# Antibody variants against a fungal NAD(P)-binding protein

## The starting interface

The starting design is an antibody Fv of 226 residues that sits across several surface loops and neighbouring helices of a fungal NAD(P)-binding protein. Every structure and binding effect described here is computed, and none has been measured.

Target sequence: MASSIPVILCGRTEGIGAGVIEALKPEIEVIHFILTPEAGKNQIPALLKGDKNVLSDSGLGSKNYERTAEALLLGAGYSEEEIEEMREASKEVKGVPWLRPDTEKPAPPLGPEYGKALVARIKETMNGLAEKGEMGQDAVVWY

Starting design: VH: QVQLVQSGAEVKKPGASVKVSCKAFGYTFTRSALHWVRQAPGQGLEWVGWILPYNPKINYAQKFQGRVTMTRDTSISTAYMELSRLRSDDTAVYYCARFDQRIFALDIWGQGTMVTVSS VL: DIQMTQSPSSVSASVGDRVTIACRASESVESVLNWYQQRPGKAPQLLIYAADKLQSGVPSRFSGSGSGTDFTLTINSLQPEDFATYYCQQTNYEPSTFGGGTKLEIK

Structure prediction before any mutation:
């Protein structure tokens, strides 16, 4: 069985984030969870450089900082401006794909089914990137 | 412009059923869940359930389980809520509202449909 | 289910006043808390989402704050059109639940 893919997860709520983290296992390991765009601007560049001492505002994530994230996964709660600010703060570091939800796709509005739908879409998108050899590219990818 | 337009007021007797329609304009109907929320006269807002028109997926509040049916017709961008075995305490304004998954809120509301249940 | 408790149930204030309305959740809803305005005879309208984010087209005199269990809606410089009932709603957990409402009467 292939090893898991380490990622950073950005989400506005820990409740949904915790469920998504659990459902992404074993294929995807969320090493670090980020709540706010301000935290993302500071923490993402450090994490992508391999900084092992990044402080987290959340108890979520494996915190296995011996691994370096190969992608960022974002929830729906961030504006275009907020995402551009986070990406600009990380422009000087190794590029990885930033997976954003395609909010033009239907999803259940609440409850465990919302998280399950997101996880299924994330896994499908990540598998596609891996198959195309695109996991090393600095790009926004829609899931 | 985005809007939800509901069917007109209904007067029903106890034991009857009512079917309220909600037609969507200005957005892709199948992509957003529609919530149904009711408000009895002088009272607050009470969630009835939601439908995601895409496939569809549906969830009803436990209080209405077995009496409510939510459906849709995607060809005319219209959702329906049917409530059966009506009682006088079902008298309320029934709203449909769009759930925006970007913000986790009901951002567009229909104008409401008054359903009066009286002998 | 998450119980949402609003206080006060009603308030009277004058045009130009600052009014605050409280909403308390029985368990943490993080920041997934919305505020709606309902004018007499009208459908509710979204004012605030994610506890403190102003919906497009809503006047800047409205603001929201809080996280976890305690939230407030503030109206600065109350206007005559602000006569309405205000509802909070959590959308963090299913079933989504509303507060009981706060009726704002303008003197």
């Amino acid at each position: 069985m292939a090893s898991s893919i380490p990622v950073i997860l950005c989400g506005r709520t820990e409740g949904i984030g915790a469920g998504v983290i659990e459902a992404l296992k074993p294929e995807i390991e969320v090493i670090h969870f980020i709540l706010t765009p301000e935290a993302g601007k500071n923490q993402i560049p450090a994490l992508l450089k391999g900084d092992k001492n990044v402080l987290s505002d959340s108890g979520l994530g494996s915190k296995n900082y011996e691994r370096t994230a190969e992608a960022l996964l974002l929830g729906a709660g961030y504006s275009e401006e907020e995402i551009e600010e986070m990406r600009e703060a990380s422009k000087e570091v190794k590029g990885v794909p930033w997976l954003r939800p395609d909010t033009e796709k239907p999803a259940p509005p609440l409850g465990p089914e919302y998280g399950k739908a997101l996880v299924a879409r994330i896994k499908e998108t990540m598998n596609g990137l891996a198959e195309k050899g695109e996991m090393g590219q600095d790009a926004v990818v829609w899931y | 412009q985005v809007q939800l337009v509901q069917s007109g007021a209904e007067v029903k007797k106890p034991g009857a059923s009512v079917k309220v329609s909600c037609k969507a304009f200005g957005y892709t109907f199948t992509r957003s869940a529609l919530h149904w929320v009711r408000q009895a006269p002088g009272q607050g807002l009470e969630w009835v359930g939601w439908i995601l028109p895409y496939n569809p997926k549906i969830n009803y509040a436990q209080k209405f389980q077995g009496r409510v049916t939510m459906t849709r017709d995607t060809s005319i961008s219209t959702a329906y809520m049917e409530l059966s075995r009506l009682r006088s305490d079902d008298t309320a304004v029934y709203y449909c509202a769009r759930f925006d998954q970007r913000i986790f809120a009901l951002d567009i509301w229909g104008q409401g449909t008054m359903v009066t249940v009286s002998s | 289910d998450i119980q949402m408790t609003q206080s006060p149930s009603s308030v009277s204030a004058s045009v130009g006043d600052r009014v605050t309305i409280a909403c308390r959740a029985s368990e943490s809803v993080e920041s997934v808390l919305n505020w709606y305005q309902q004018r007499p005879g009208k459908a509710p309208q979204l004012l605030i989402y994610a506890a403190d984010k102003l919906q497009s087209g809503v006047p800047s005199r409205f603001s929201g704050s809080g996280s976890g269990t305690d939230f407030t809606l503030t109206i600065n410089s109350l206007q005559p059109e602000d006569f309405a009932t205000y509802y909070c709603q959590q959308t963090n957990y299913e079933p989504s639940t509303f507060g009981g409402g706060t009726k704002l009467e303008i003197k």

Antibody residues carry the prefix H: for the heavy chain or L: for the light chain, and residues without a prefix belong to the target. Numbering is sequential along each chain and does not follow an antibody scheme.

The heavy chain follows a proline-rich target loop running from Thr103 to Leu110. At one end, H:Arg31 forms a salt bridge with Glu104, while H:Gln101 and H:Arg102 lie against Thr103. In the middle, H:Trp50, H:Leu52, H:Tyr54 and H:Lys57 cover the stretch from Pro106 to Pro109. H:Ala33 and H:Phe99 also meet Pro109, and H:Phe104 sits among Ile16, Leu110 and Tyr114. The light chain reaches Thr13 and the start of the following helix through L:Glu30, and touches Leu110 through L:Glu94.

## The Thr103 loop and the helix at Glu14

The first variant combines H:arginine 31 to tyrosine with H:arginine 102 to tryptophan, and it scores below the starting design, which serves as the baseline. H:Arg31 in CDR-H1 holds Glu104 by both charge and a backbone hydrogen bond, and H:Arg102 in CDR-H3 hydrogen-bonds to Thr103. Aromatic rings cannot supply the salt bridge and may be too rigid to recover the other bonds. However, the variant has no reliable modelled position on the target, and the effects of its mutations cannot be separated.

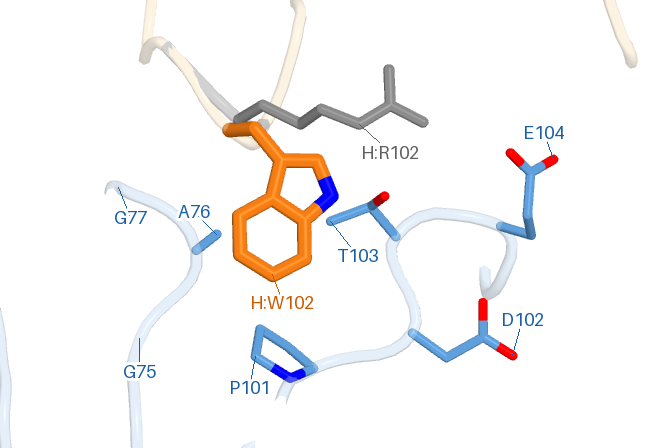
H:arginine 102 to tryptophan is overlaid on the earlier design's pose near Gly77, Thr103 and Glu104, with the old side chain gray, the new one orange and target residues blue. Dashes in these pictures mark polar contacts in a single prediction; the discussion ignores those that don't recur across predictions.

Mutating L:glutamate 30 to tryptophan in CDR-L1 is predicted to impair binding. The glutamate rests against Thr13 and Glu14 and hydrogen-bonds to the backbone of Glu14 and Gly15. The first turn of a helix exposes backbone NH groups that suit a carboxylate, which may outweigh repulsion from Glu14. Tryptophan cannot accept such bonds, and its own placement is uncertain.

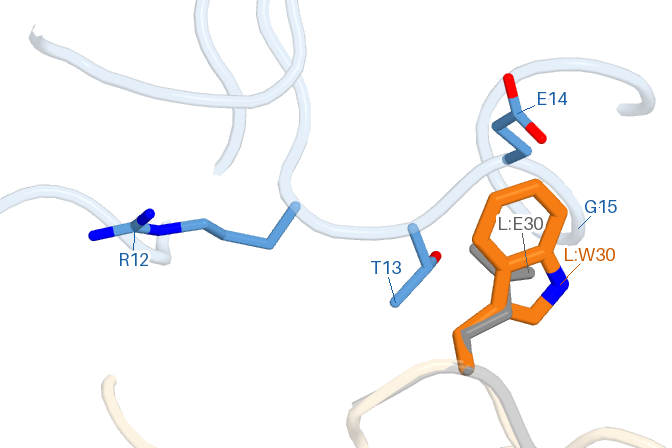
L:glutamate 30 to tryptophan is overlaid on the earlier design's pose beside Arg12, Thr13, Glu14 and Gly15.

With L:glutamate 30 to tyrosine, predicted binding is weaker than in the baseline. Tyrosine removes the negative charge near Glu14 and offers a hydroxyl, but this is probably a poor substitute for a carboxylate at the helix backbone. The modelled complex is too uncertain to show where the ring goes.

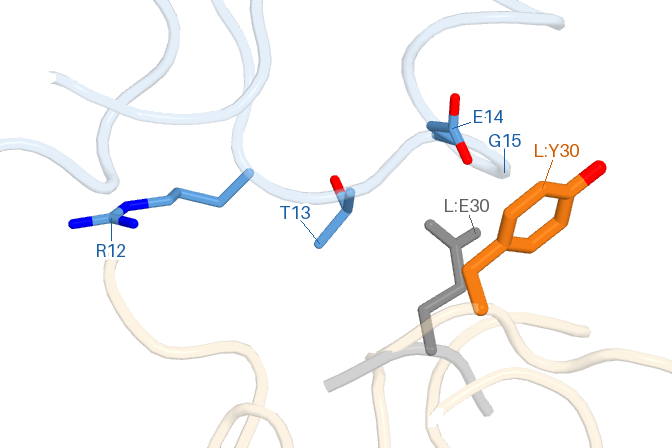
L:glutamate 30 to tyrosine is shown with Arg12, Thr13, Glu14 and Gly15.

## The heavy chain along the proline-rich loop

A variant pairing H:lysine 57 to methionine with H:arginine 102 to glycine scores below the baseline. The lysine, in CDR-H2, lies on Pro108, and the arginine both touches and hydrogen-bonds to Thr103. Glycine removes that side chain and may loosen CDR-H3, but with no dependable structure and both mutations present, neither can be assigned the loss.

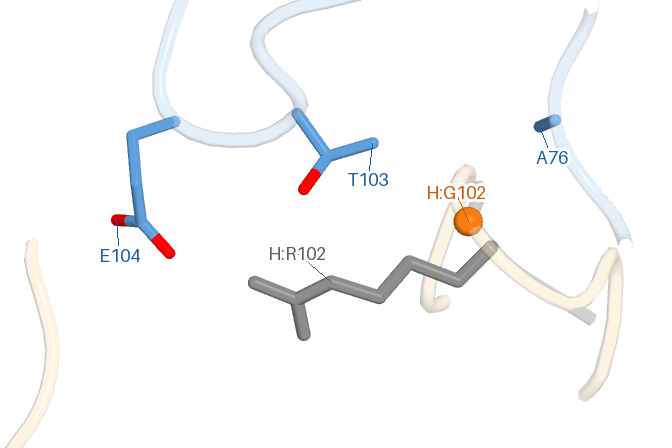
H:arginine 102 to glycine appears beside Ala76, Thr103 and Glu104.

Changing H:glutamine 101 to serine weakens predicted binding. The glutamine extends from CDR-H3 across Thr103 to form a hydrogen bond with the backbone of Lys105. Serine is also polar but is probably too short to span this distance, although the variant's own contacts are unresolved.

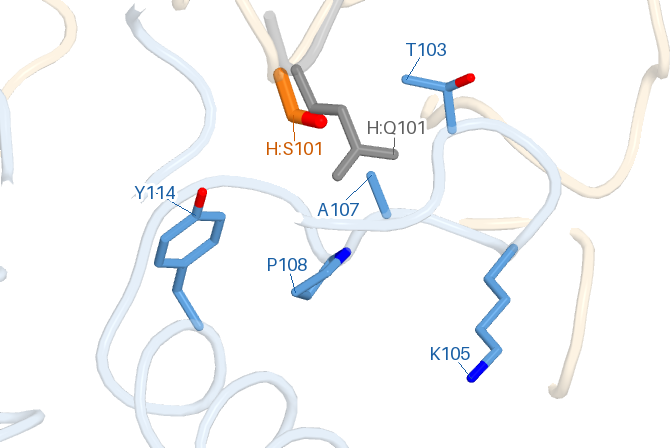
H:glutamine 101 to serine is shown among Thr103, Lys105, Ala107, Pro108 and Tyr114.

The mutation of H:threonine 30 to leucine in CDR-H1 is predicted to impair binding. The threonine only grazes Pro106, and the variant cannot be placed reliably, so the contacts do not explain this result.

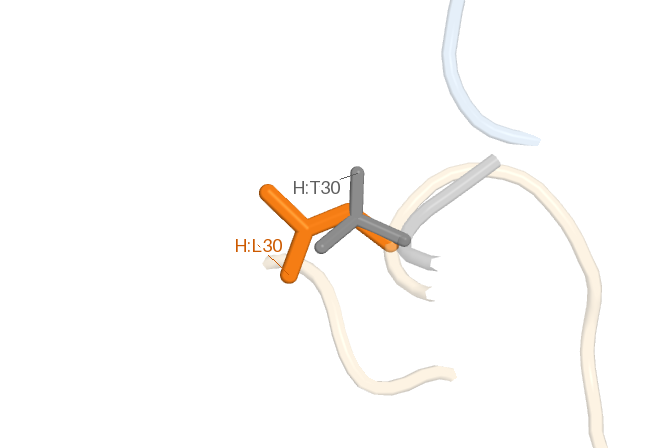
H:threonine 30 to leucine is shown with no target residue near enough to draw.

The variant carrying H:tyrosine 54 to tryptophan scores below the baseline. This CDR-H2 tyrosine lies against Pro106, a commonly favourable pairing of aromatic and proline rings. The larger indole may not fit the same space, though no trustworthy pose is available to confirm this. The starting design remains the baseline.

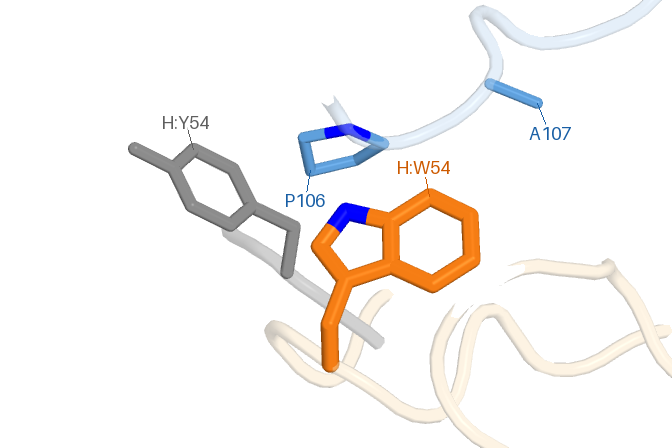
H:tyrosine 54 to tryptophan appears next to Pro106 and Ala107.

## The Thr13 patch and the flanks of the loop

With L:asparagine 92 to leucine in CDR-L3, predicted binding is much stronger. The asparagine makes only glancing contact with Thr13, whereas leucine settles against both Thr13 and Ile16. Elsewhere, H:His35 gains contact with Leu110. A nonpolar side chain plausibly covers the threonine methyl group and the isoleucine without the cost of stripping water from an amide. This variant becomes the baseline.

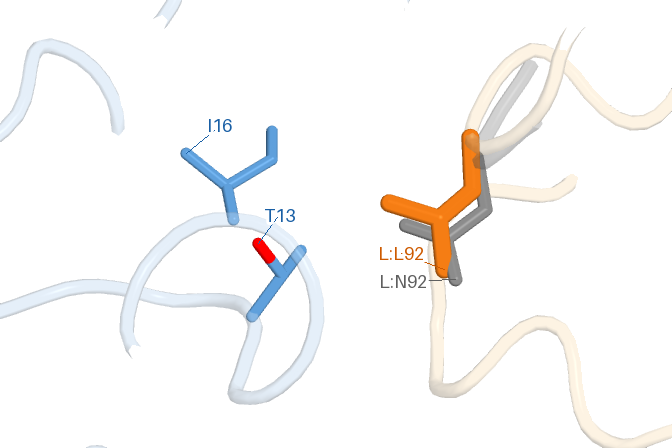
L:asparagine 92 to leucine is shown with Thr13 and Ile16.

Combining H:arginine 31 to histidine with H:lysine 57 to methionine is predicted to improve binding. Histidine gives up the salt bridge and hydrogen bond to Glu104 and lies against Lys105 and Pro106. Methionine keeps the contact with Pro108 and rests against Glu113, with which the lysine forms a salt bridge in the baseline. Nearby, H:Phe104 exchanges Ile16 for Leu110, while H:His35 and H:Phe99 lose touch with Leu110.

Exposed salt bridges often contribute little because water competes for the charges, so close packing may be worth more at these sites. Neither mutation is isolated here, and both are carried into the new baseline.

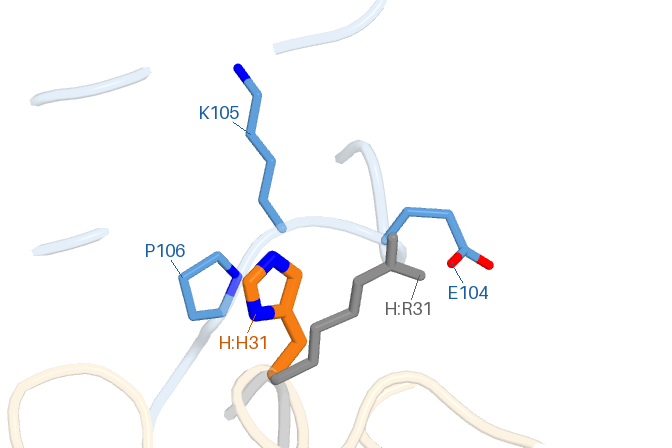
H:arginine 31 to histidine appears alongside Glu104, Lys105 and Pro106.

Changing L:leucine 92 to tyrosine gives a variant that scores below the baseline. The leucine now touches only Thr13, while tyrosine reaches Thr13 and Ile16 and adds a hydrogen bond to the backbone of Gly15. These contacts do not account for the decline. One possibility is that accommodating the larger ring and its hydroxyl costs more than the new interactions return.

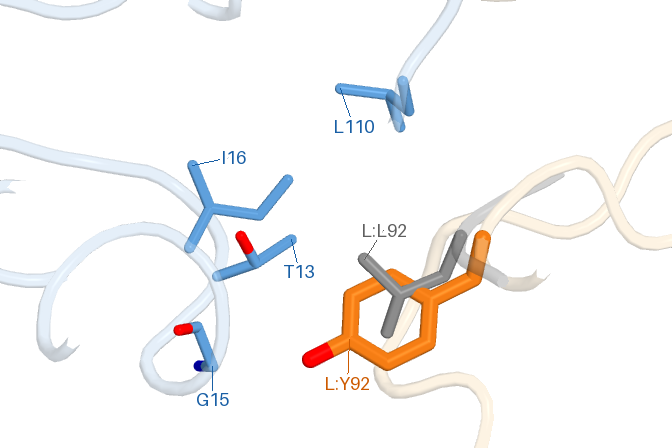
L:leucine 92 to tyrosine is shown among Thr13, Gly15, Ile16 and Leu110.

## Around Pro106, Pro108 and Pro109

The mutation of H:tryptophan 50 to asparagine is predicted to impair binding severely. In the baseline, this CDR-H2 indole spans Pro108 and Pro109. Asparagine trades that cover for a hydrogen bond to the backbone of Leu110, and the neighbours rearrange. H:Met57 shifts from Pro108 to Pro109, which H:Leu52 also reaches and H:Phe99 leaves. H:Gln101 loses its bond to the Thr103 backbone, while H:His31 gains one to that of Glu104. The new contacts apparently cannot replace a broad ring against the prolines.

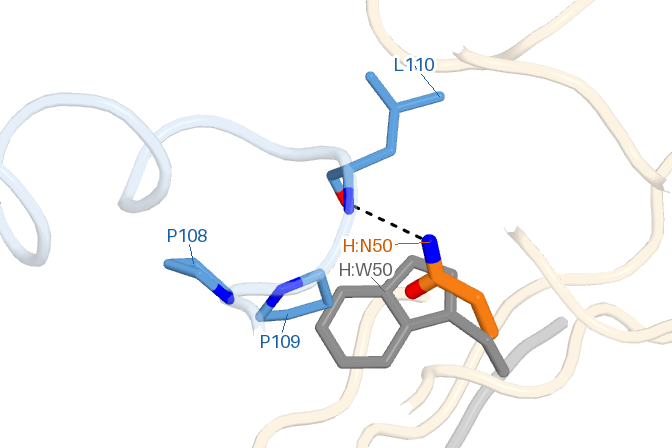
H:tryptophan 50 to asparagine appears with Pro108, Pro109 and Leu110.

For H:glutamine 101 to threonine, predicted binding is weaker. The baseline glutamine hydrogen-bonds to the backbone at Thr103 and Lys105, whereas threonine loses these bonds and touches Tyr114. Renewed contacts of H:Phe99 with Leu110 and H:Phe104 with Ile16 do not compensate. Together with the serine variant, this suggests that the position needs reach as well as polarity.

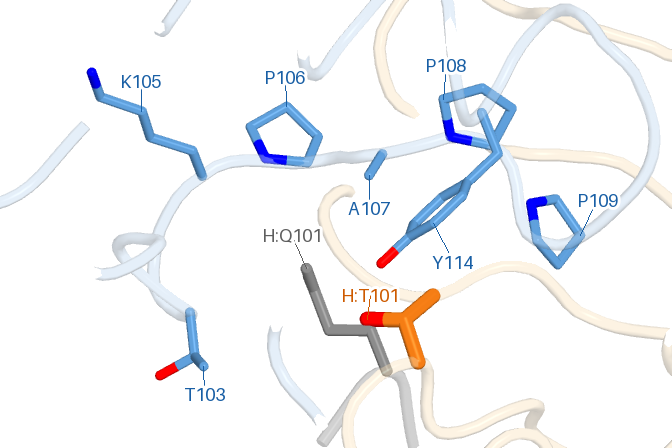
H:glutamine 101 to threonine is shown with Thr103, Lys105 through Pro109, and Tyr114.

A variant with H:tryptophan 50 to leucine and L:leucine 92 to alanine scores far below the baseline. Both mutations keep a nonpolar side chain but shrink it, one at Pro108 and Pro109 and the other at Thr13. Lost packing is a reasonable explanation given the earlier results at these sites, but the binding geometry is uncertain and each mutation's share is unknown.

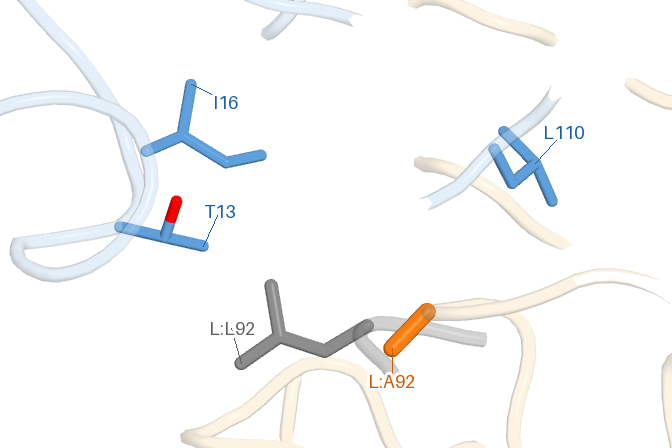
L:leucine 92 to alanine appears near Thr13, Ile16 and Leu110.

Mutating H:histidine 31 to tyrosine leaves predicted binding essentially unchanged. Tyrosine preserves the contacts with Lys105 and Pro106 and extends to Glu104, and H:Leu52 gains contact with Pro106. Either ring seems adequate for this edge of the loop, and the baseline keeps histidine.

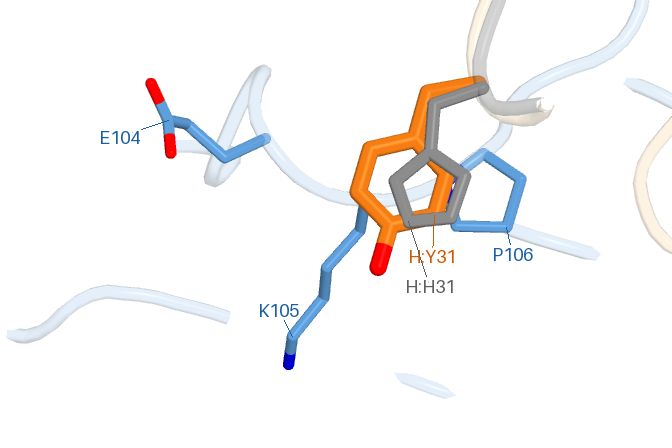
H:histidine 31 to tyrosine is shown beside Glu104, Lys105 and Pro106.

## CDR-H3 and its surroundings

The mutation of H:phenylalanine 99 to tyrosine is predicted to improve binding. The ring stays on Pro109, and the residue gains a hydrogen bond to the backbone of Leu110, presumably through its new hydroxyl. H:Phe104 also comes into contact with Gly77. Asparagine at H:50 bonds to the backbone of the same target residue at the expense of proline packing, so the likely advantage here is that the bond is added with the packing intact. H:Tyr99 joins the baseline.

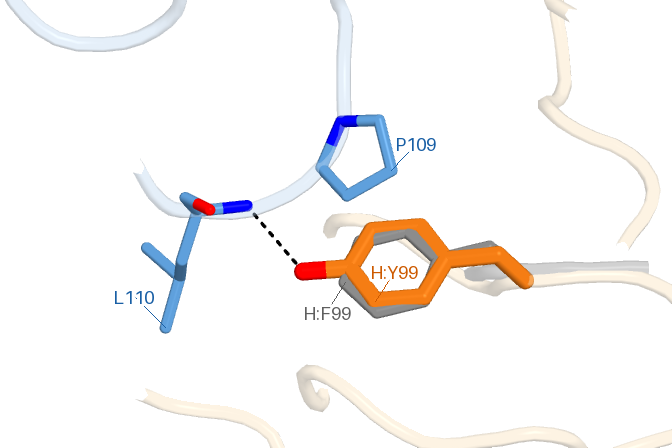
H:phenylalanine 99 to tyrosine appears with Pro109 and Leu110.

When H:histidine 31 to arginine is combined with H:arginine 102 to glycine, the variant scores below the baseline. The restored H:Arg31 regains its salt bridge with Glu104 and touches Pro106, but leaves Lys105. Glycine gives up the contact with Thr103 and forms a hydrogen bond from its own backbone to that of Gly77. Every variant that replaces H:Arg102 fares worse, which hints that this side chain is useful, but each also carries a second mutation.

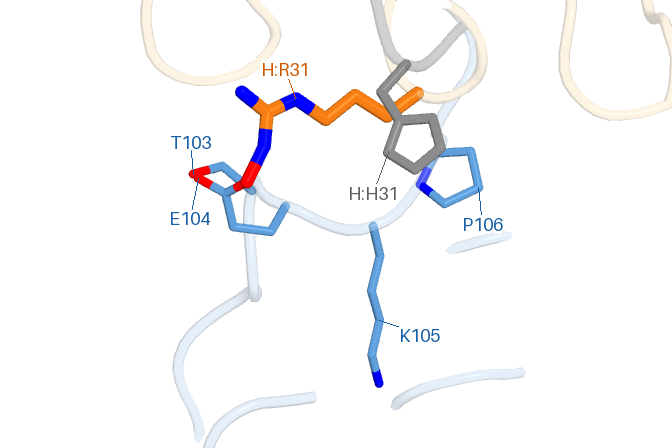
H:histidine 31 to arginine is shown along Thr103, Glu104, Lys105 and Pro106.

With H:phenylalanine 104 to arginine, predicted binding is much weaker. The phenyl ring occupies a largely nonpolar site formed by Ala76, Gly77 and Leu110. Arginine still touches Leu110 and hydrogen-bonds to Thr13, but it abandons Ala76 and Gly77. The loss probably reflects poorer filling of the site, together with the cost of placing a charge there.

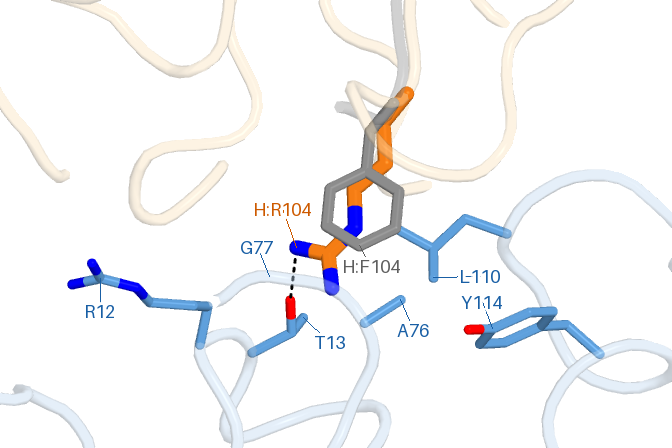
H:phenylalanine 104 to arginine appears among Arg12, Thr13, Ala76, Gly77, Leu110 and Tyr114.

## The interface as a whole

The best design of the series carries L:asparagine 92 to leucine, H:arginine 31 to histidine, H:lysine 57 to methionine and H:phenylalanine 99 to tyrosine. It scores far above the starting design, and its interface is modelled with confidence.

Final design: VH: QVQLVQSGAEVKKPGASVKVSCKAFGYTFTHSALHWVRQAPGQGLEWVGWILPYNPMINYAQKFQGRVTMTRDTSISTAYMELSRLRSDDTAVYYCARYDQRIFALDIWGQGTMVTVSS VL: DIQMTQSPSSVSASVGDRVTIACRASESVESVLNWYQQRPGKAPQLLIYAADKLQSGVPSRFSGSGSGTDFTLTINSLQPEDFATYYCQQTLYEPSTFGGGTKLEIK

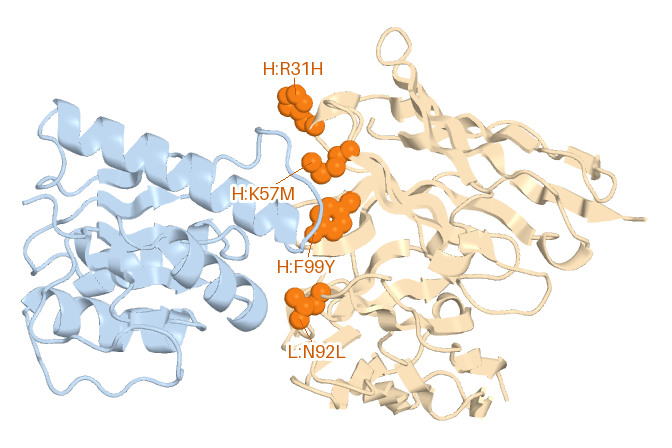
The final complex is shown with the target pale blue, the antibody pale orange and the side chains that differ from the start as orange spheres.

The predictions favour a binder that covers the proline-rich loop and the adjoining nonpolar surface with well-fitted rings. These are tryptophan at H:50 over Pro108 and Pro109, tyrosine at H:54 on Pro106, and phenylalanine at H:104 against Ala76, Gly77 and Leu110. Beside Thr13, leucine at L:92 is preferred to both polar asparagine and bulkier tyrosine. On the flanks, histidine at H:31 and methionine at H:57 are favoured as a pair, with tyrosine doing about as well at H:31.

The favoured polar contacts go mainly to the target's backbone: glutamate at L:30 to Glu14 and Gly15, a long glutamine at H:101 to Thr103 and Lys105, and tyrosine at H:99 to Leu110. Keeping arginine at H:102 is prudent, though less firmly supported. The predictions argue against shortening H:101, putting aromatic rings at L:30, enlarging H:30 or H:54, and above all trading the ring packing at H:50 or H:104 for a new hydrogen bond.